Minibinder mutations against a Marasmiaceae DUF6593 domain-containing protein

The starting design is a 69-residue helical minibinder that lays its first helix across loops of the target, a DUF6593 domain-containing protein from Marasmiaceae. All structures, and all gains and losses in binding, are computed rather than measured.

Target sequence: MKLTLSGDHLNSTYADESGRVLYKVHTTSTLPGGSTTVTKLLPDDIPRREDESGSGCRGDRFAHFARVDWKSYHIFAHGEEIATKKLFRREGWKRHRVFVGEDGKEYKWVLGPRHSELQLNDGSRTQVAKFHQRNILGIFGEKKSAVLEIFPAGETMIDAIMLTFVYVETARRREK

Starting design: VTEEQLDDIIMVAIMYRRLKKGEEVEGMTEKDFEKIVSWAREVFGEDSESFRFIMEAAAALLRVRLANQ

A model of the two together, with the target as the first chain:
């Protein structure tokens, strides 16, 4: 699965290959530090107003999923608050971030100079997700939107990928 | 030459710049250092200015690790 970004990773919609927006990410620029809010697409089984029938006004609805506070470095999700220092363990000289998924397995964000890539942390290096930045350095003037690629191993944990990605991609960019 | 080799060499330069700024870095183990030296030799050649720079950077990161033990 590929999620196409409409903008940068902190102010963007994240749309699937059909063009349906699954996540919206918004960041305040309010000093000091600001916050990032992630909203998630609600299931279609929620009733809609009948007076909109026949007009084609079938809008998708979004609910609060998570918030990252850049002053305190805390994440708020699922009615819980956790410090990013408790969520992530640093591993190695390359600024890797390791977290434990809901399945009890360890996952490692590899924070490279050009990419953030999520792998299983079990020696297999199985790809779970990969972020492809917008290609602005202009291979022949072609402009591509940024893409968050989710591999088959990550298709059952897209929420966790989104939550951890918002934080770690910011860290990758700030630590250059 | 692989993308991984190039990315790791670039990361050495990034971490060295952070170290020179006085920022906290983890540093390299001896195994990390040997791997980087081998890859830099393959990419640049032993007689290059680029190889010497990466060697200097990696050695500094190794010293950070040793000093924290």
């Amino acid at each position: 699965m590929k999620l196409t970004l409409s903008g940068d990773h902190l102010n963007s919609t994240y749309a699937d290959e059909s063009g349906r927006v699954l996540y919206k990410v918004h960041t305040t620029s309010t000093l000091p530090g600001g916050s990032t809010t992630v909203t998630k697409l609600l299931p279609d089984d929620i009733p809609r107003r009948e007076d909109e029938s026949g007009s084609g006004c079938r809008g998708d609805r979004f609910a609060h999923f998570a918030r990252v506070d850049w002053k305190s470095y805390h994440i708020f999700a699922h009615g819980e608050e956790i410090a990013t220092k408790k969520l992530f363990r640093r591993e190695g000289w390359k600024r890797h971030r390791v977290f434990v998924g809901e399945d009890g397995k360890e996952y490692k964000w590899v924070l490279g100079p050009r990419h953030s890539e999520l792998q299983l942390n079990d020696g297999s290096r199985t790809q779970v997700a990969k972020f492809h930045q917008r290609n602005i350095l202009g291979i022949f003037g072609e402009k591509k939107s940024a893409v968050l690629e989710i591999f088959p191993a990550g298709e059952t944990m897209i929420d966790a990928i989104m939550l951890t990605f918002v934080y770690v991609e910011t860290a990758r960019r700030r630590e250059k | 030459v692989t993308e991984e080799q190039l990315d790791d060499i670039i990361m050495v330069a990034i971490m060295y710049r952070r170290l020179k700024k006085g920022e906290e870095v983890e540093g390299m183990t001896e195994k990390d250092f040997e791997k980087i030296v081998s890859w830099a030799r393959e990419v640049f050649g032993e007689d290059s200015e680029s190889f010497r720079f990466i060697m200097e950077a990696a050695a500094a990161l190794l010293r950070v690790r040793l000093a924290n033990q």

On the binder's first helix, M11 spans target W93, K94, G112 and P113. Binder V12, M15, M28, D32 and I36 also surround W93. Salt bridges join binder E3 and D7 to target R114, E4 to R125, D8 to K94, R18 to E175 and E26 to R90. Below, residues numbered 90 or higher are the target's, and the rest are the binder's. Each trial modifies the reference, the best design up to that point.

Trial 1 is the D8E/R18K variant. The predicted verdict is a greatly impaired binder. Both charges are kept, but their reach and shape change, and the complex cannot be placed reliably. The bridges from D8 to K94 and R18 to E175 may need precise geometry.

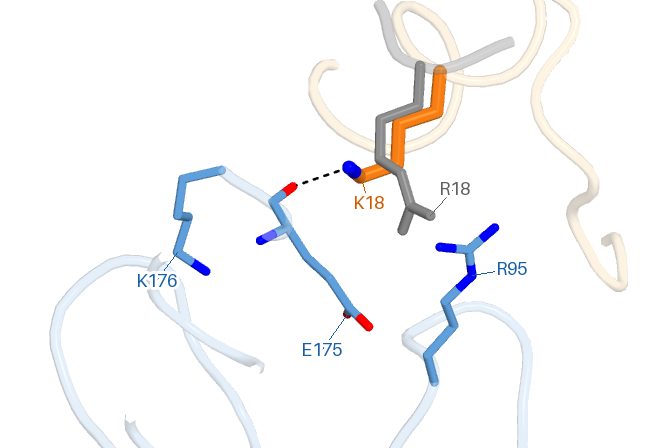
R18K near target R95, E175 and K176, with the old side chain gray, the new one orange and target residues blue. In every panel, a dashed line is a polar contact in that particular model; only those that persist from model to model count as bonds in the text.

With E4Y/I14Y, the binder is predicted to grip the target less well, and its position becomes uncertain. Tyrosine cannot replace the salt bridge from E4 to R125, and may be too bulky where I14 grazes P113 and E175.

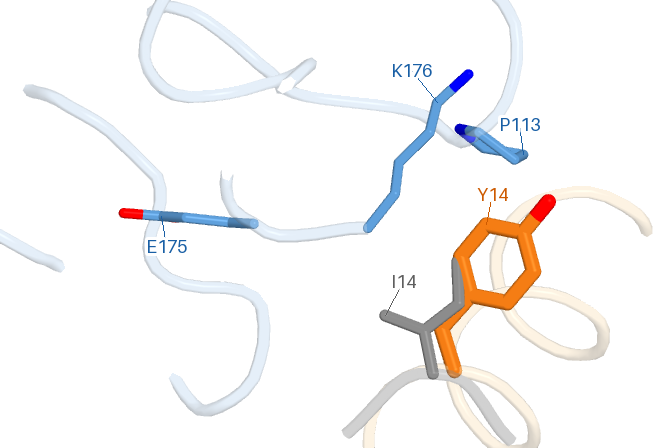
I14Y near target P113, E175 and K176.

Engineered into the reference in trial 3, I10F/R17K/E26Q loosens predicted binding. No dependable arrangement emerges. R17 has no lasting target contact to lose, so likelier causes are a large ring where I10 meets P113, or the missing charge of E26 opposite R90.

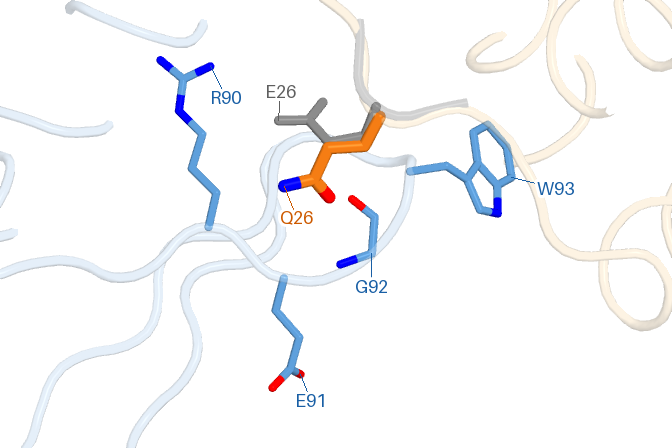
E26Q near target R90, E91, G92 and W93.

Trial 4 assesses M11L/M15F/R18L, which falls far below the reference in prediction and has no clear placement. Leucine and phenylalanine may follow the surface around W93 and K94 less easily than flexible methionines, and L18 cannot pair with the charge of E175.

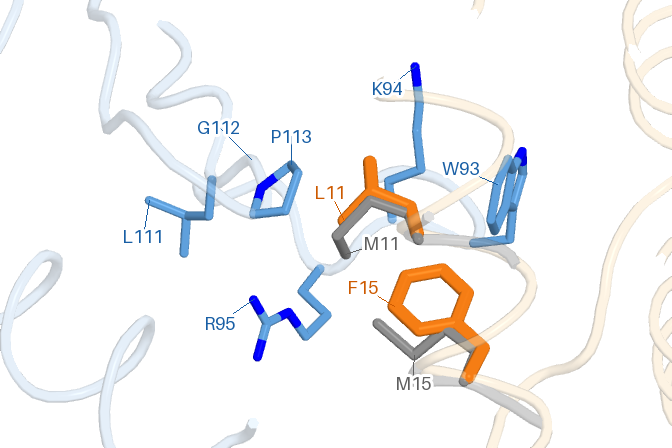
M11L/M15F overlaid on the reference pose, with target W93, K94, R95, L111, G112 and P113.

For I10E/E23K/F53Y, the predicted verdict is an improved binder, which becomes the reference. E10 keeps the contact isoleucine makes with P113 and adds a salt bridge to R114, while E3 loses its own. K23 only brushes R174, and position 53 stays off the interface. Elsewhere, I14 settles against P113, M15 leaves K94, and loop residue E24 gains a bridge to R90 and a backbone hydrogen bond with R95. An acid beside R114 is a plausible source of the gain, though no mutation is tested alone.

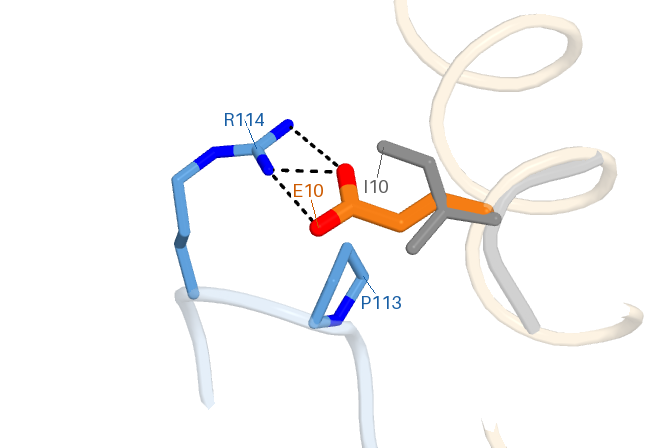
I10E beside target P113 and R114.

With D8V/E24Q/I36Y, the modelled grip is much worse and the docking is unresolved. Valine and glutamine remove the acids that pair with K94 and R90, while tyrosine may crowd W93, which I36 touches from the second helix.

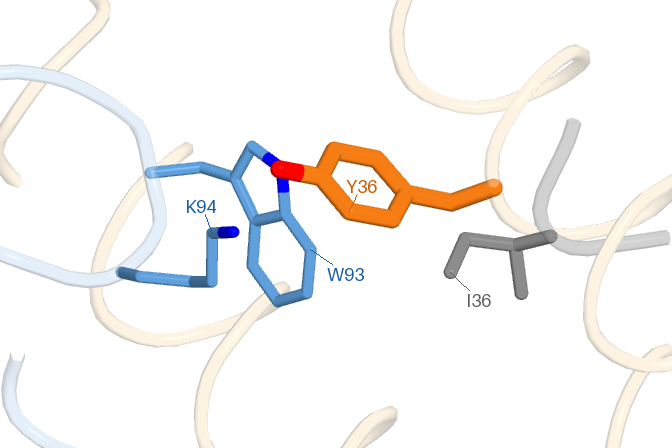
I36Y overlaid on the reference pose, with target W93 and K94.

Introduced in trial 7, M15L/D32N sharply loosens predicted binding, leaving no trustworthy complex. M15 lies against W93 and R95, and D32 against W93. Branching the first side chain or neutralizing the second could disturb this pocket, modest as both changes look.

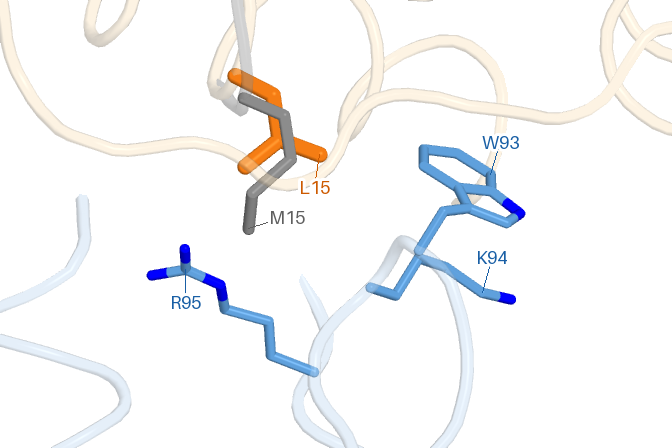
M15L near target W93, K94 and R95.

Trial 8 assesses V12A/A59S, which is predicted to outperform the reference and replaces it. Alanine touches W93 just as valine does, and position 59, on the third helix, stays clear of the target. The contacts do not explain the gain, although alanine may give the tryptophan more room or steady the helix.

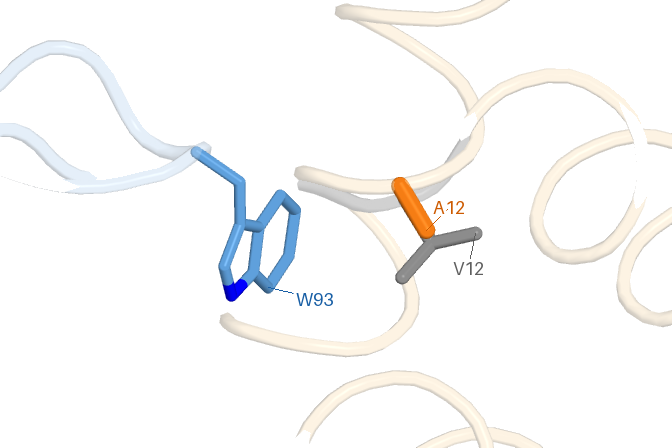
V12A beside target W93.

Next is the E3F/E10R variant, with a predicted verdict of a severely impaired binder. Position 3 holds no persistent contact before or after. R10 still rests against P113, but the bridge to R114 disappears. Putting a positive charge beside that arginine is the likely cost, consistent with trial 5.

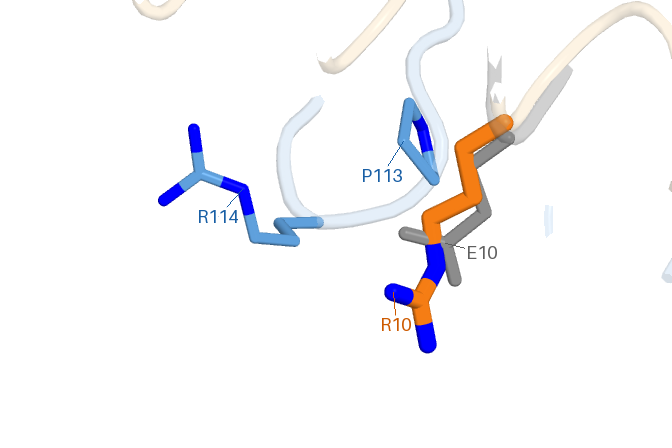
E10R beside target P113 and R114.

With D7K/D8W/M11Y, the binder is expected to grip far worse, and it finds no definite seat. The acids facing R114 and K94 both go, one replaced by a potentially repelling lysine. Large rings at positions 8 and 11 may also obstruct the center of the interface.

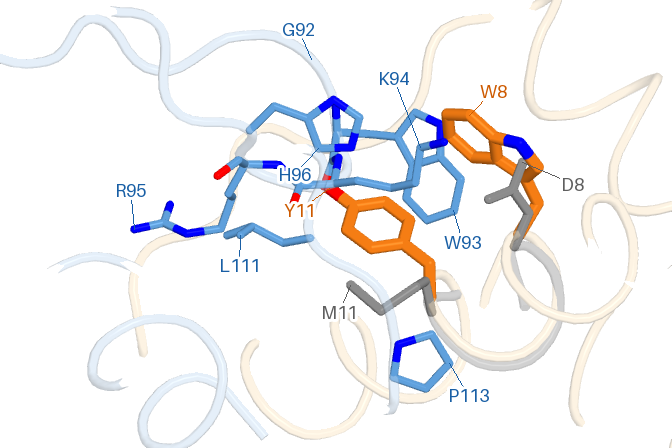
M11Y/D8W overlaid on the reference pose, with target G92, W93, K94, R95, H96, L111 and P113.

Built into the reference, I14N/G27L greatly weakens predicted binding and leaves the orientation in doubt. I14 by now contacts both P113 and K176, and asparagine offers them less nonpolar surface. G27 only skims W93, but leucine there could restrict the loop carrying E24 and E26.

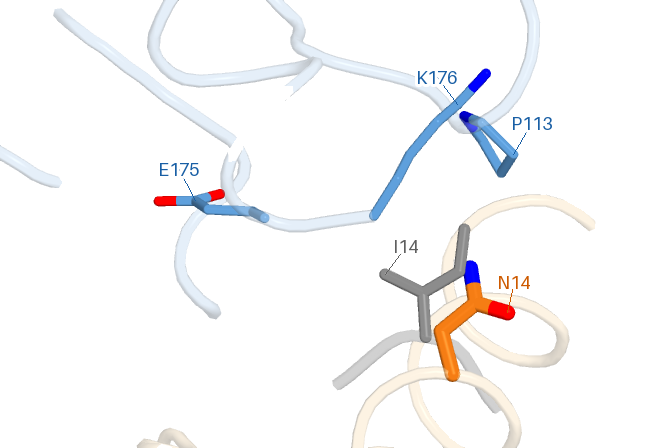
I14N near target P113, E175 and K176.

Trial 12 assesses E3Q/D7E/K23V, predicted to underperform the reference by a wide margin, with no reliable docking. Positions 3 and 23 have little direct contact to lose. Suspicion therefore falls on D7, whose short side chain may suit P113 and R114 better than the longer glutamate.

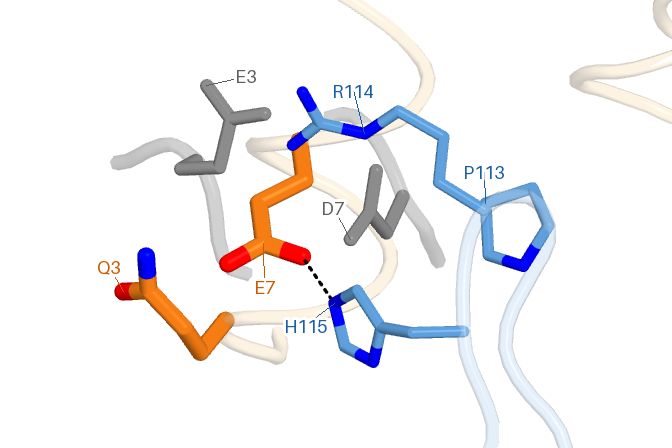
D7E/E3Q near target P113, R114 and H115.

For E3K/M15Q/E26I, the computed verdict is a much poorer binder of uncertain placement. In the current reference, E26 leans against R95 and forms a salt bridge with it, which isoleucine cannot do. Glutamine makes the contact of position 15 with W93 and R95 more polar, and K3 adds positive charge toward an already basic site.

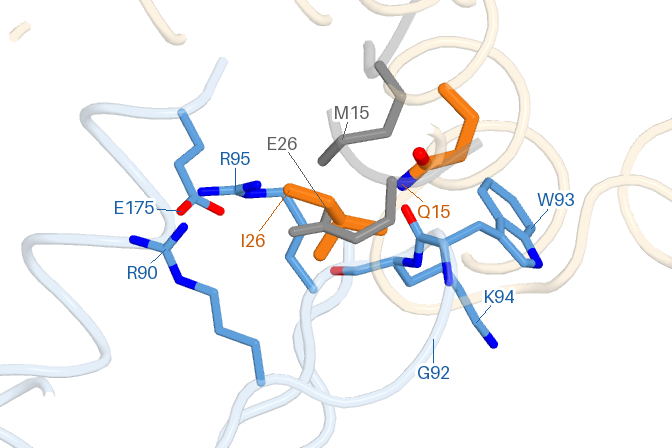
E26I/M15Q overlaid on the reference pose, with target R90, G92, W93, K94, R95 and E175.

With R18K/M28F, the predicted grip is far worse. The direct contacts look unchanged: K18 touches E175 and sits near the like charge of R95, and F28 still meets W93. However, I14 loses K176, E24 loses its bridge to R90, and E26 no longer leans on R95. This suggests a small shift that costs neighboring contacts.

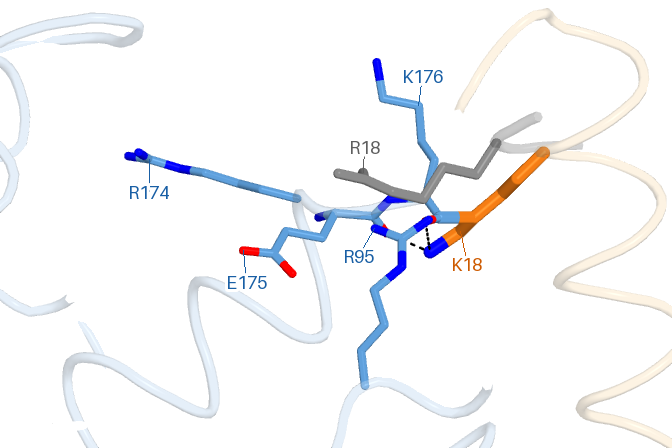
R18K near target R95, R174, E175 and K176.

Added to the reference, V25F/E26Q strongly loosens modelled binding, and no pose stands out. V25 only grazes R95, so a ring may not fit there, and glutamine gives up the salt bridge from E26 to that arginine.

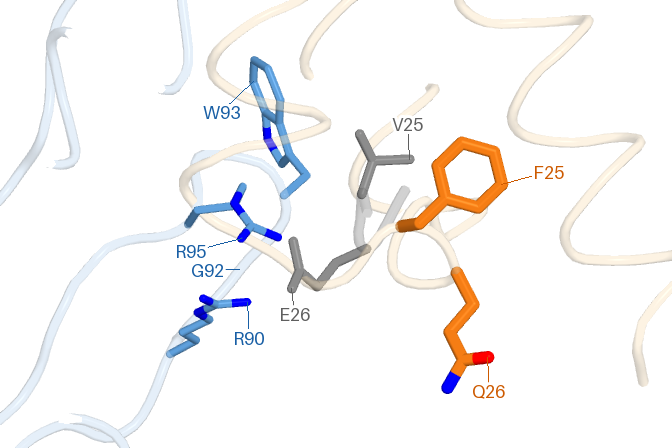
E26Q/V25F overlaid on the reference pose, with target R90, G92, W93 and R95.

Trial 16 assesses I14L alone, and the binder is predicted to fall far short of the reference. Leucine keeps P113 but loses K176. As in trial 14, the bridge from E24 to R90 and the packing of E26 against R95 also go. Since the two side chains are isomers, shape appears to matter here beyond hydrophobicity.

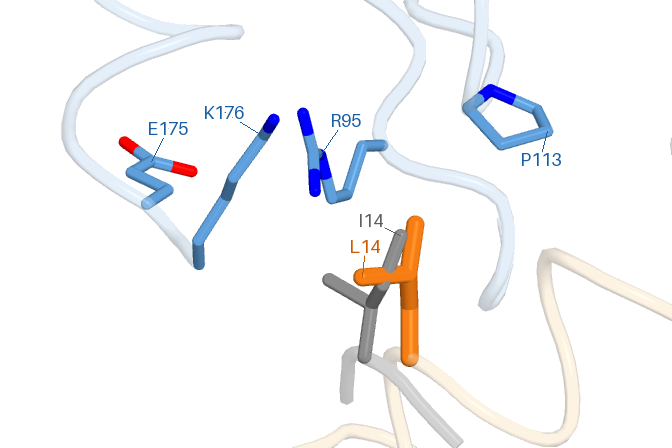
I14L near target R95, P113, E175 and K176.

For V43A, the predicted verdict is an improved binder, and it is carried forward. Neither valine nor alanine at this second-helix position keeps contact with the target. The interface offers no explanation, so the effect may come through the binder's own fold.

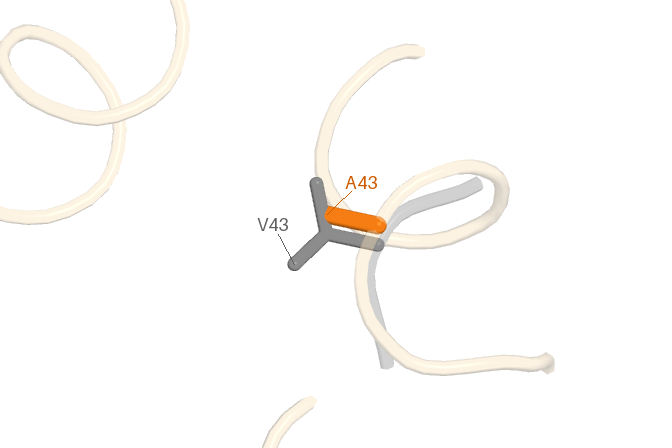
V43A, with no target residue close enough to be drawn.

With A12V/M15D/D32E, the binder is predicted to grip much worse and cannot be positioned with confidence. All three sites border W93. Valine restores the bulk removed in trial 8, glutamate lengthens position 32, and aspartate puts a short, charged group where M15 covers W93, K94 and R95.

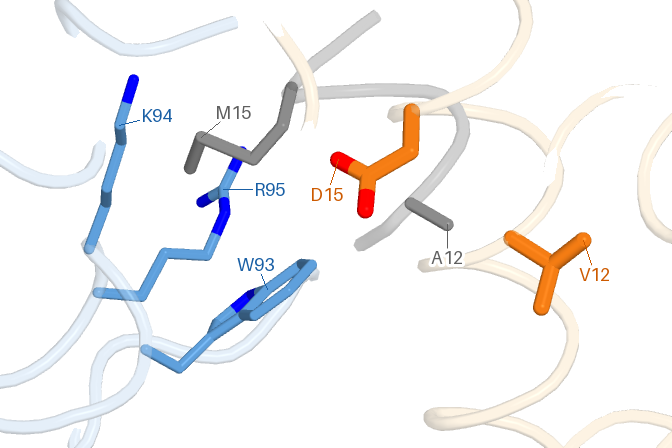
M15D/A12V near target W93, K94 and R95.

The best design overall comes from trial 17 and carries I10E/V12A/E23K/V43A/F53Y/A59S. It is predicted to bind far better than the starting design, with a confidently modelled interface.

Final design: VTEEQLDDIEMAAIMYRRLKKGKEVEGMTEKDFEKIVSWAREAFGEDSESFRYIMEAASALLRVRLANQ

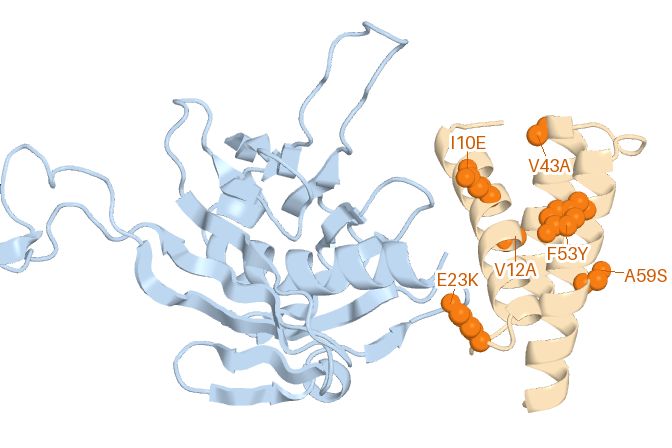
The final complex, with the target pale blue, the binder pale orange and side chains that differ from the start as orange spheres.

Against this target, the predictions favor a close-fitting, largely nonpolar center around W93 and P113. Flexible methionines at binder positions 11 and 15, a small residue at 12, and M28, D32 and I36 surround W93. Isoleucine at 14 meets P113 and K176, and even leucine is a poor predicted substitute.

Around that center, the predictions favor acids facing the target's basic residues: E4 for R125, D7 and E10 for R114, D8 for K94, E24 for R90 and E26 for R95. Arginine remains the preferred residue at 18, where it ends up hydrogen bonding to the backbone of E175. The changes to avoid are new aromatic bulk at the interface, lost or reversed acidic charges, and the assumption that a similar side chain will fit equally well. Most of these preferences are inferred from combined mutations. Only I14L and V43A are isolated, and the latter shows that a position away from the interface can also improve predicted binding.